# An antibody Fv against a HicB-like antitoxin domain

The surface covered by the binder ran from a β-sheet across a helical face to the neighbouring loops, mixing many acidic side chains with a few exposed hydrophobic ones. It belonged to the HicB-like antitoxin domain-containing protein of Enterocloster bolteae. Every complex described here was modelled, and every binding outcome was predicted from those models rather than measured.

Target sequence: MTFTYPAVFTPHKNDKGYHVTFPDLQCCEADGPDLEDAVEHAREAAYNWLYLEIEEKTFEFPPQTHMEDIRLEEGEFLKHIMVTVKLLPDND

Starting Fv: VH: QVQLKESGPGLVAPSQSLSITCTVSGFSLRSYQVHWVRQPPGKGLEWLGVIWPGGYTKYNSALMSRVSISKDNSKSQVFLKMKSLQTDDTAMYYCARIGHGRRGGAGTLYYWGQGTSVTVSS VL: QAVVTQESALTTSPGETVTLTCRSSTGAVTSRRSANWVQEKPDHLFTGLIGGTLNRIPGVPARFSGSLIGDKAALTITGAQTEDEAIYFCALRYVSTFVFGGGTKLTVL

Predicted structure:
Amino acid sequence: MTFTYPAVFTPHKNDKGYHVTFPDLQCCEADGPDLEDAVEHAREAAYNWLYLEIEEKTFEFPPQTHMEDIRLEEGEFLKHIMVTVKLLPDND
Amino acid sequence: QVQLKESGPGLVAPSQSLSITCTVSGFSLRSYQVHWVRQPPGKGLEWLGVIWPGGYTKYNSALMSRVSISKDNSKSQVFLKMKSLQTDDTAMYYCARIGHGRRGGAGTLYYWGQGTSVTVSS
Amino acid sequence: QAVVTQESALTTSPGETVTLTCRSSTGAVTSRRSANWVQEKPDHLFTGLIGGTLNRIPGVPARFSGSLIGDKAALTITGAQTEDEAIYFCALRYVSTFVFGGGTKLTVL
């Protein structure tokens, strides 16, 4: 199953990197030394966050917040992050 | 039942390296961040760094040249290494797990190990 | 580097309400710069109390609550008990890092 969530990218003070947070995924955060790494780390973080819902057997997957409803601080921007997670038991 | 337990050398000479192992149970290192924190005698807490489920790390900027964190997911172990120890590195060293859940506790260091004492002395 | 400021010590009595505060030198407590409260009891016994500024951790007594007062975070103990005598650390979480305050020693007499 594919999930899509908005992610807030916050630039680092002293380099070209970003910190990434997910308004809909509590405590889902990532960091990268540049935009490409920050995006990839954000996808990994979101995947692990959603997979933990399966591993803990809660199966509670938040609806995404519309981008226009997300308040940004100076220098921040949004990207949609898409992840694919299996929700049913595998036979492997 | 979530548990964390630190194991370290106790006594280390100045200029030497420190290695501490955090052994965890009751949760998967593939699912949770683990943080390292220290407390010098009679002082407050100092955050050292974090390792993500995917193995990505981030460190306290004041210490980042001397600190590294790694893990072995299959052995349920997280490792703290510090080099070039000085006497002011004497402290209790803790590993802690981040909280998870939409209904509370997320984002805090909820579960702590009992700590291991490290003394840096000649 | 950010400095997190807490009261160094507070004294209260059993049954009283006491509020501890936490302030950052580098910005207001917000959803992105959240406050977390950790309790230290004798022999280095640490446990988390409050995460995300407002959220009491499961199993923590209901007398503990987190709040926002202006640009500061607060930990309130409503009806303090003698076992609440401890050191309370505020940690500001920003970009998956923590900066700890100096801790507040709470005495319950």

Binder residues are marked HC (heavy chain) or LC (light chain) and numbered sequentially along each chain; unmarked residues belong to the target. Each step was made on, and compared with, the baseline, the best design up to that point.

## The helical face and the adjoining sheet

The first step combined HC R30D and Y32I. HC Arg30 had grazed Asn48, and HC Tyr32 had rested on Leu52. Predicted affinity fell. The variant could not be placed reliably on the target, so the cause remained unclear.

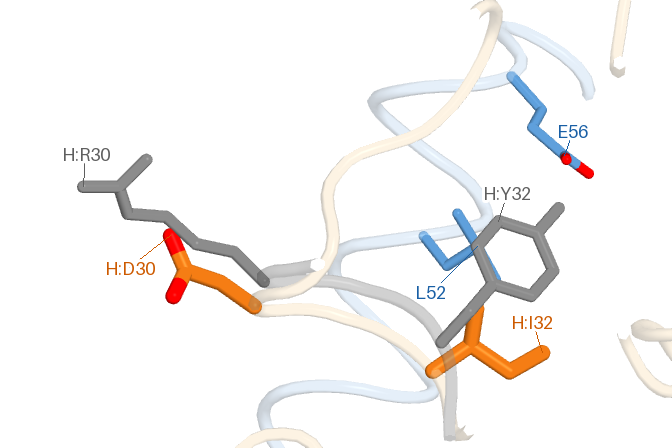
HC Y32I and R30D near Leu52 and Glu56, with old side chains gray, new ones orange and target residues blue. Throughout, dashed lines are the polar contacts of just the one model drawn; some don't hold up in repeat predictions, and the text doesn't count them.

Step 2 introduced HC W52F, P53I and G54V with LC V95L. HC Trp52 had hydrogen-bonded to the Glu29 backbone, HC Pro53 had brushed Asn48, HC Gly54 had lacked a stable contact, and LC Val95 had lain against His19. Computed binding went up sharply, and all four mutations entered the baseline. HC Phe52 covered His19, Glu29, Ala30 and Asp31, HC Ile53 met Asn48, HC Val54 reached His41 and Glu44, and LC Leu95 spanned Thr10 and His19. Broader nonpolar packing probably outweighed the lost hydrogen bonds, though no single mutation could be credited.

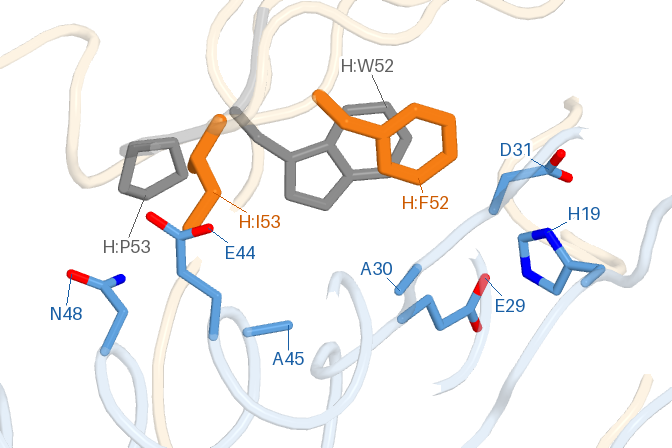
HC W52F and P53I with His19, Glu29, Asp31 and Asn48.

HC Q33K and R102T followed. HC Gln33 had only skimmed Glu29, whereas HC Arg102 had packed against Trp49, Glu60 and Pro62 and formed a salt bridge with Glu60. Predicted affinity dropped steeply. HC Lys33 paired with Glu29, but HC Thr102 held nothing, and HC Ser31 and His100 lost their packing on the helix. The new ion pair apparently could not offset those losses.

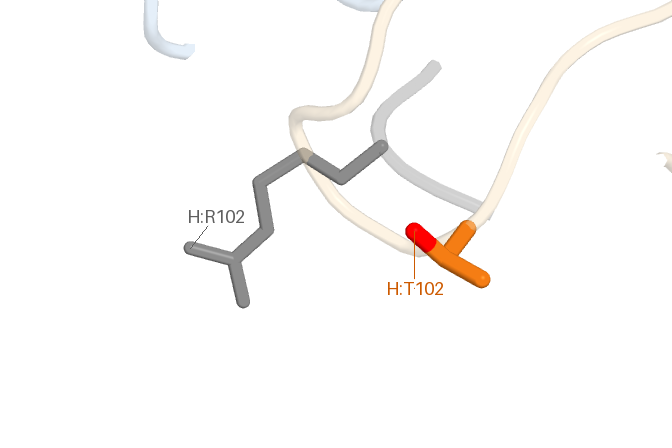
HC R102T, with the old binder overlaid on the new pose.

Step 4 made HC F52H, G101Y and A106L with LC S96Y. HC Phe52 had covered the sheet, HC Gly101 had lain near Gln26, Trp49 and Glu53, HC Ala106 had packed on Gln26, and LC Ser96 had hydrogen-bonded to Glu29 through both backbone and side chain. The set was expected to reduce affinity greatly. No dependable pose emerged; three small residues had become bulky, so crowding was one possible cause.

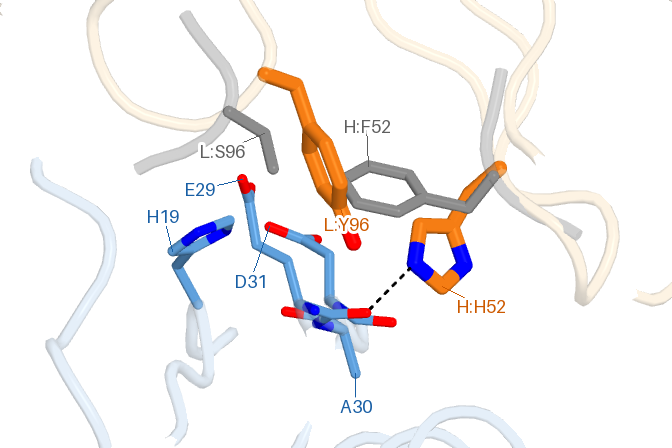
LC S96Y and HC F52H with His19, Glu29, Ala30 and Asp31.

Next came HC S31A, Y56M and G101L. HC Ser31 had hydrogen-bonded to Asn48 and touched Leu52, HC Tyr56 had lain across Asp31, Gly32, Pro33 and His41, and HC Gly101 had made only glancing contacts. Computed binding went down markedly. HC Ala31 disengaged, HC Met56 kept only Asp31 and His41, and HC Leu101 added no packing. Losing a hydroxyl and a broad, flat ring plausibly loosened both helix and sheet contacts.

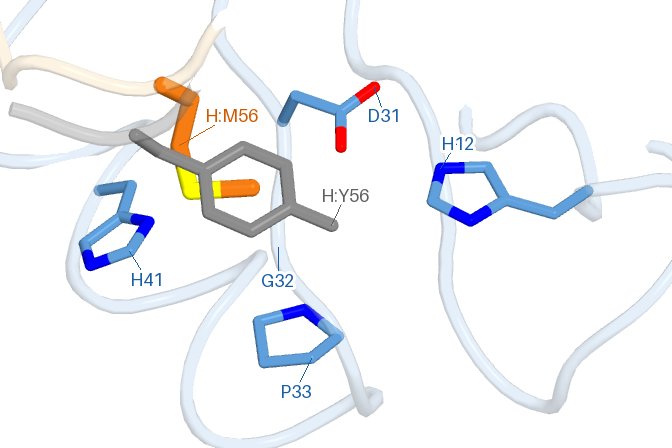
HC Y56M with Asp31, Gly32, Pro33 and His41.

## The sheet around Glu29 and the loop at Gln26

Step 6 joined HC S31R and I53N to LC L95Y and S96K. Both HC residues had engaged Asn48, LC Leu95 had covered Thr10 and His19, and LC Ser96 had bonded to Glu29. A large fall in predicted affinity resulted. HC Arg31 and LC Tyr95 preserved the old contacts, but HC Asn53 loosened, and LC Lys96 lay on His19 instead of pairing with Glu29. HC Phe52 also lost most of its packing, suggesting a disturbed fit on the sheet.

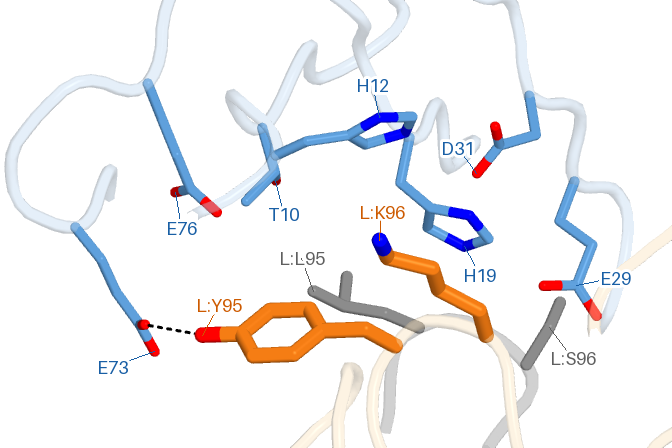
LC L95Y and S96K with Thr10, His19 and Glu29.

HC A106G and LC R93Y replaced an alanine resting on Gln26 and an arginine salt-bridged to Glu29. Predicted affinity rose, and both were carried forward. LC Tyr93 hydrogen-bonded to Glu29 and packed against it, HC Gly106 merely skirted Gln26 and Cys27, and HC Arg103 gained a salt bridge to Glu60. A ring bearing a hydroxyl may have suited Glu29 better than a charge, although the glycine could also have helped by relaxing its loop.

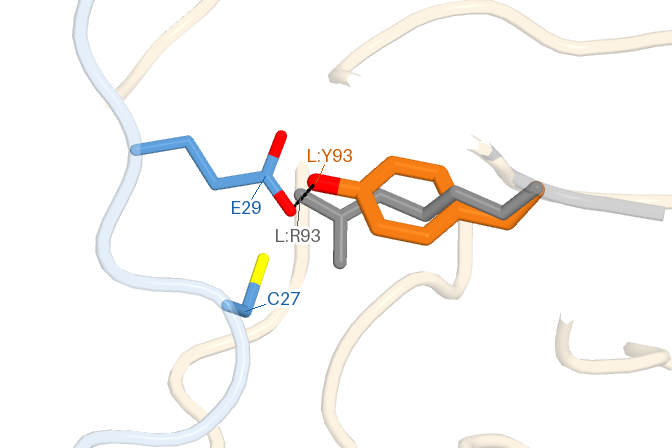
LC R93Y with Cys27 and Glu29.

In step 8, HC F52K and LC L95N removed the two hydrophobic side chains that shared His19 and extended over the nearby sheet. Computed binding went down heavily. HC Lys52 formed a salt bridge with Asp31 and LC Asn95 hydrogen-bonded to His19, but HC Ser31 and Ile53 released Asn48. Exposed polar pairs, which compete with water, seemed a poor exchange for packing.

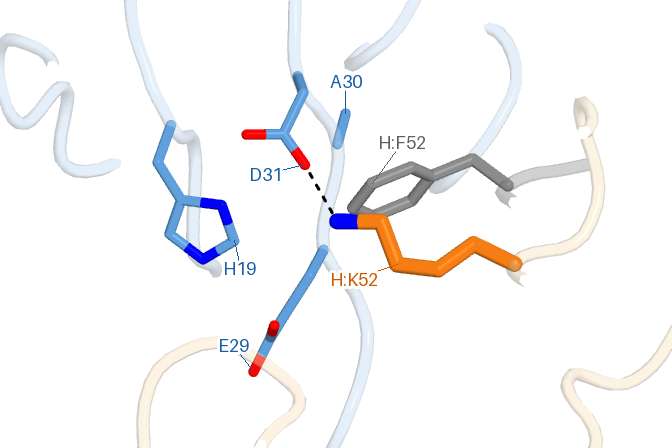
HC F52K with His19, Glu29, Ala30 and Asp31.

Step 9 comprised HC I53V, G106A and G107H with LC S96A. HC Ile53 had packed on Asn48, both glycines had lightly touched Cys27, and LC Ser96 had bonded to Glu29. These mutations were expected to reduce affinity. HC Val53 shifted to Ala45 and HC His107 met Cys27, while HC Ala106 added nothing. Hydrogen bonds from LC position 96 to Glu29, HC Ser31 to Asn48 and HC His100 to Glu53 disappeared, probably outweighing the new packing.

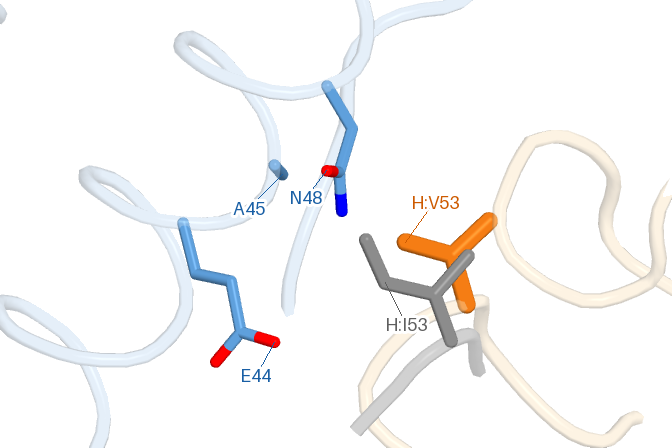
HC I53V with Glu44, Ala45 and Asn48.

HC Q33N, G99L and G104S altered peripheral positions: HC Gln33 had grazed Glu29, HC Gly99 had grazed Cys27, and HC Gly104 had made no lasting contact. Computed binding went up, making this the baseline. Only HC Ser104 engaged the target, at Cys27. HC His100 gained a hydrogen bond to the Trp49 backbone, while HC Arg103 lost its salt bridge. The contacts explained little, but replacing two glycines may have steadied CDR-H3.

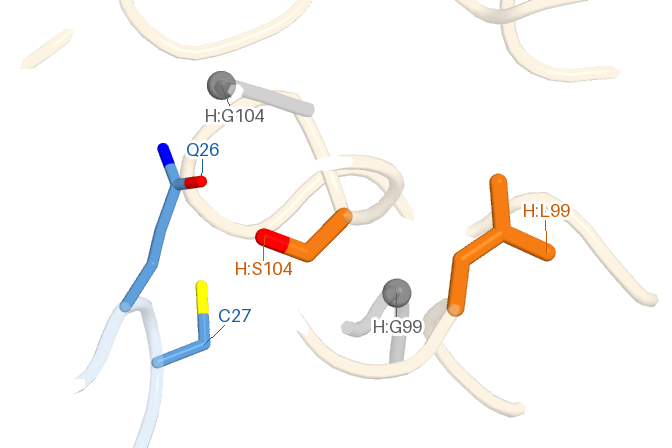
HC G104S and G99L with Gln26 and Cys27, the old binder overlaid on the new pose.

LC Y94R and S96Y changed a tyrosine at the margin of Thr10 and Glu73 and the serine bonded to Glu29. Predicted affinity fell sharply. As with the earlier variant carrying LC Tyr96, no credible pose was found, consistent with too little room for a ring there.

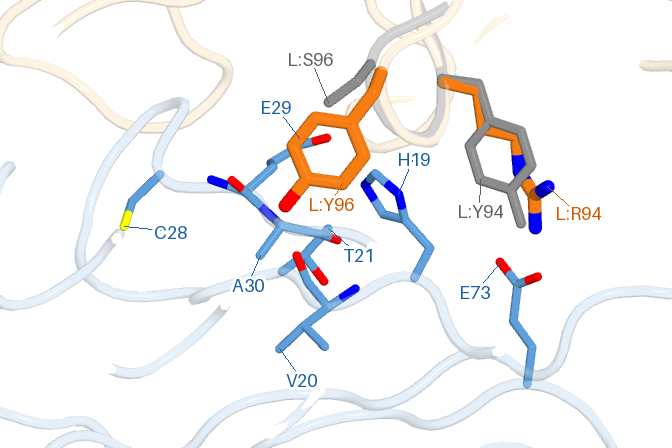
LC S96Y and Y94R, overlaid on the earlier design's pose, with His19, Glu29 and Glu73.

Step 12 combined HC I53L with LC Y94T and L95R, at sites that had packed on Asn48, skimmed Thr10 and Glu73, and covered Thr10 and His19, respectively. Computed binding declined. HC Leu53 added Glu44, LC Thr94 lost touch, and LC Arg95 kept the leucine's partners. However, HC Phe52 and Lys58 both left His19, which suggested that the arginine fitted less well among its neighbours.

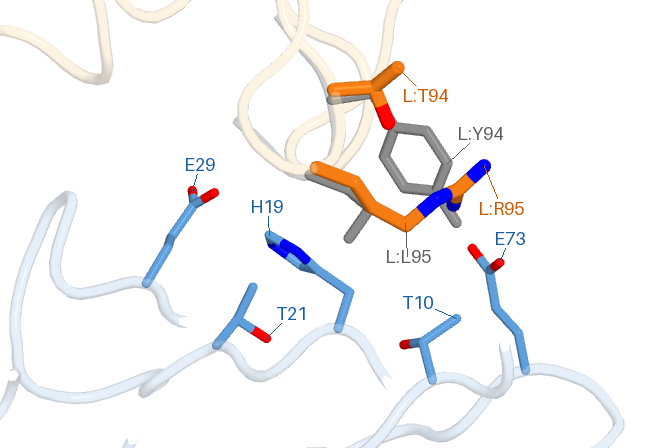
LC L95R and Y94T with Thr10, His19 and Glu73.

## The CDR-H3 contacts and the flanking patches

HC F52W, I98P, S104R and G106A were then applied together. HC Phe52 had covered His19, Ala30 and Asp31, HC Ser104 had rested on Cys27, and HC Ile98 and Gly106 had lain loosely beside it. Predicted affinity fell a long way. HC Trp52 still covered the sheet and the HC Arg104 backbone bonded to Gln26, but HC Pro98 made no contact and HC Ser31 left Asn48 and Leu52. The proline may have reshaped CDR-H3, or the larger ring may have tilted the binder.

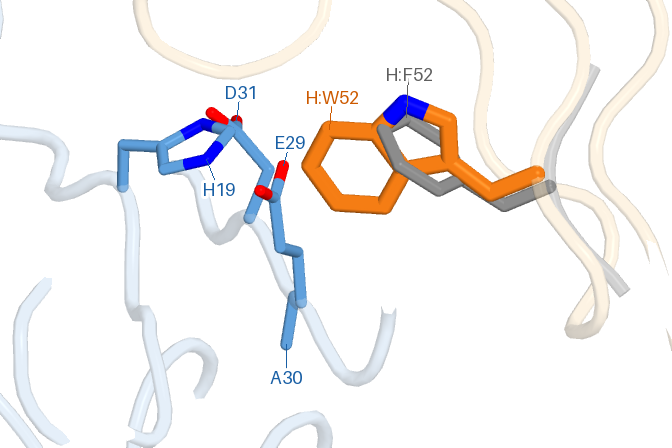
HC F52W with His19, Glu29, Ala30 and Asp31, the old binder overlaid on the new pose.

Step 14 made HC G101R and R103W, where the glycine had skirted Gln26, Trp49 and Glu53 and the arginine had brushed Thr58. The pair was expected to reduce affinity. HC Arg101 nevertheless packed on the helix and formed salt bridges with Glu53 and Glu56, while HC Trp103 only grazed Gln26. HC Ser31 lost Asn48 and HC Tyr32 lost its packing on Leu52, so the new arginine may have displaced CDR-H1.

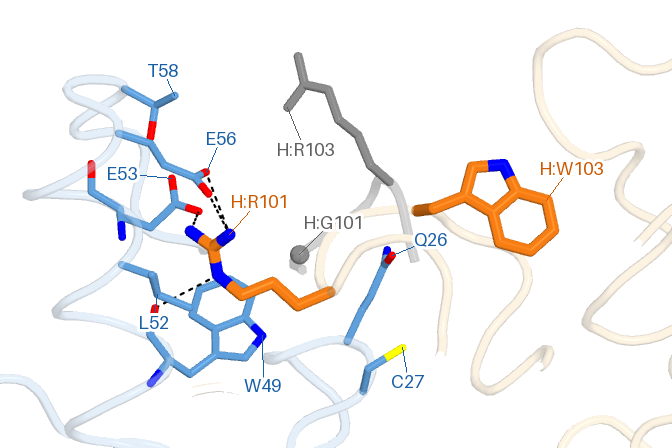
HC G101R and R103W with Trp49, Leu52, Glu53 and Glu56.

HC R30T, I98P and S104G were combined with LC L95A. The first two sites had lightly touched Asn48 and Cys27, HC Ser104 had packed on Cys27, and LC Leu95 had bridged Thr10 and His19. Computed binding went down steeply. LC Ala95 no longer reached Thr10, HC Gly104 loosened from Cys27, and HC Phe52 left His19. Thinner packing probably contributed, as perhaps did the proline again.

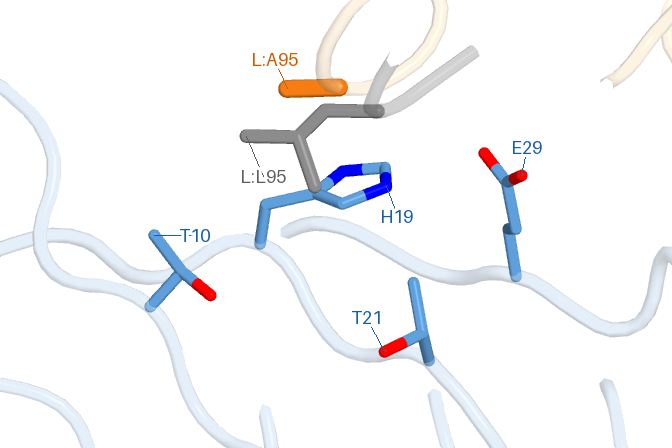
LC L95A with Thr10 and His19.

In step 16, HC Y56D and LC R32H replaced the ring spanning Asp31, Gly32, Pro33 and His41 and an arginine salt-bridged to Glu73 and Glu76. Predicted affinity fell. HC Asp56 hydrogen-bonded to His41 but sat close to the like-charged Asp31, and LC His32 formed neither salt bridge. Both mutations likely worsened the charge match with this acidic surface.

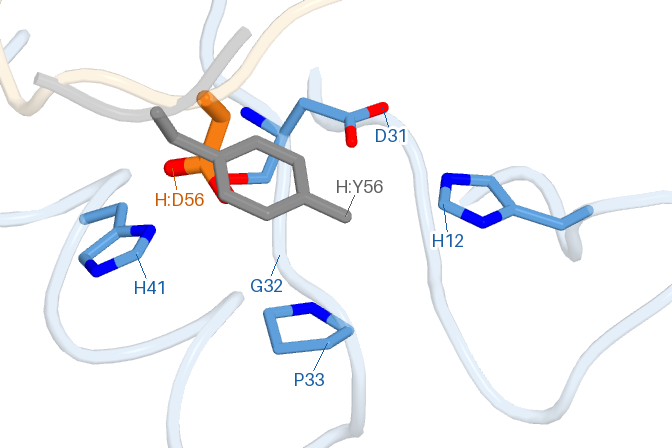
HC Y56D with Asp31, Gly32, Pro33 and His41.

Step 17 introduced HC Y32F and G107V with LC L95K. HC Tyr32 had packed on Leu52 and hydrogen-bonded to Glu56, HC Gly107 had grazed Cys27, and LC Leu95 had covered Thr10 and His19. Computed binding went down. HC Phe32 kept only Leu52, HC Val107 met Cys27, and LC Lys95 added a bond to the Pro11 backbone. As with arginine at that position, HC Phe52 and Lys58 left His19, which may have compounded the loss of the hydroxyl.

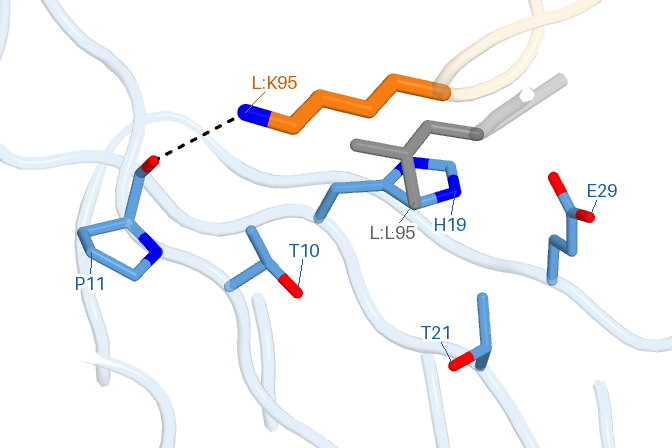
LC L95K with Thr10, Pro11 and His19.

## The interface as a whole

The best design came from step 10 and carried HC Q33N, W52F, P53I, G54V, G99L, G104S and A106G with LC R93Y and V95L. Its interface was modelled with confidence, and its predicted affinity was far above that of the starting Fv.

Final Fv: VH: QVQLKESGPGLVAPSQSLSITCTVSGFSLRSYNVHWVRQPPGKGLEWLGVIFIVGYTKYNSALMSRVSISKDNSKSQVFLKMKSLQTDDTAMYYCARILHGRRSGGGTLYYWGQGTSVTVSS VL: QAVVTQESALTTSPGETVTLTCRSSTGAVTSRRSANWVQEKPDHLFTGLIGGTLNRIPGVPARFSGSLIGDKAALTITGAQTEDEAIYFCALYYLSTFVFGGGTKLTVL

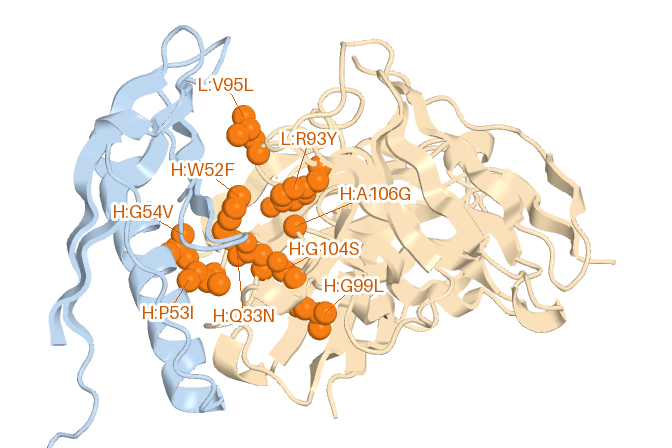
The final complex, with the target pale blue, the binder pale orange and side chains that differ from the start as orange spheres.

Because mutations always came in groups, individual preferences remained inferences. On the sheet, the predictions favored hydrophobic cover from HC Phe52 and LC Leu95 around His19, and the flat ring of HC Tyr56 over Asp31 to Pro33. Glu29 was best met by neutral hydrogen-bond donors, LC Tyr93 and the small LC Ser96. On the helical face, they favored branched aliphatic residues at HC 53 and 54, hydroxyls at HC 31 and 32 for Asn48 and Glu56, and HC His100 against Trp49, Leu52 and Glu53. Positive charge appeared useful at the flanks, with LC Arg32 and Arg33 at the Glu73 and Glu76 patch and HC Lys58 at Asp31.

The predictions argued against bulk at LC 96 or HC 101, proline at HC 98, an acid beside Asp31, and polar or charged replacements at HC 52 and LC 95. New salt bridges were not expected to pay when they came at the cost of existing packing or the hydrogen bonds to Asn48.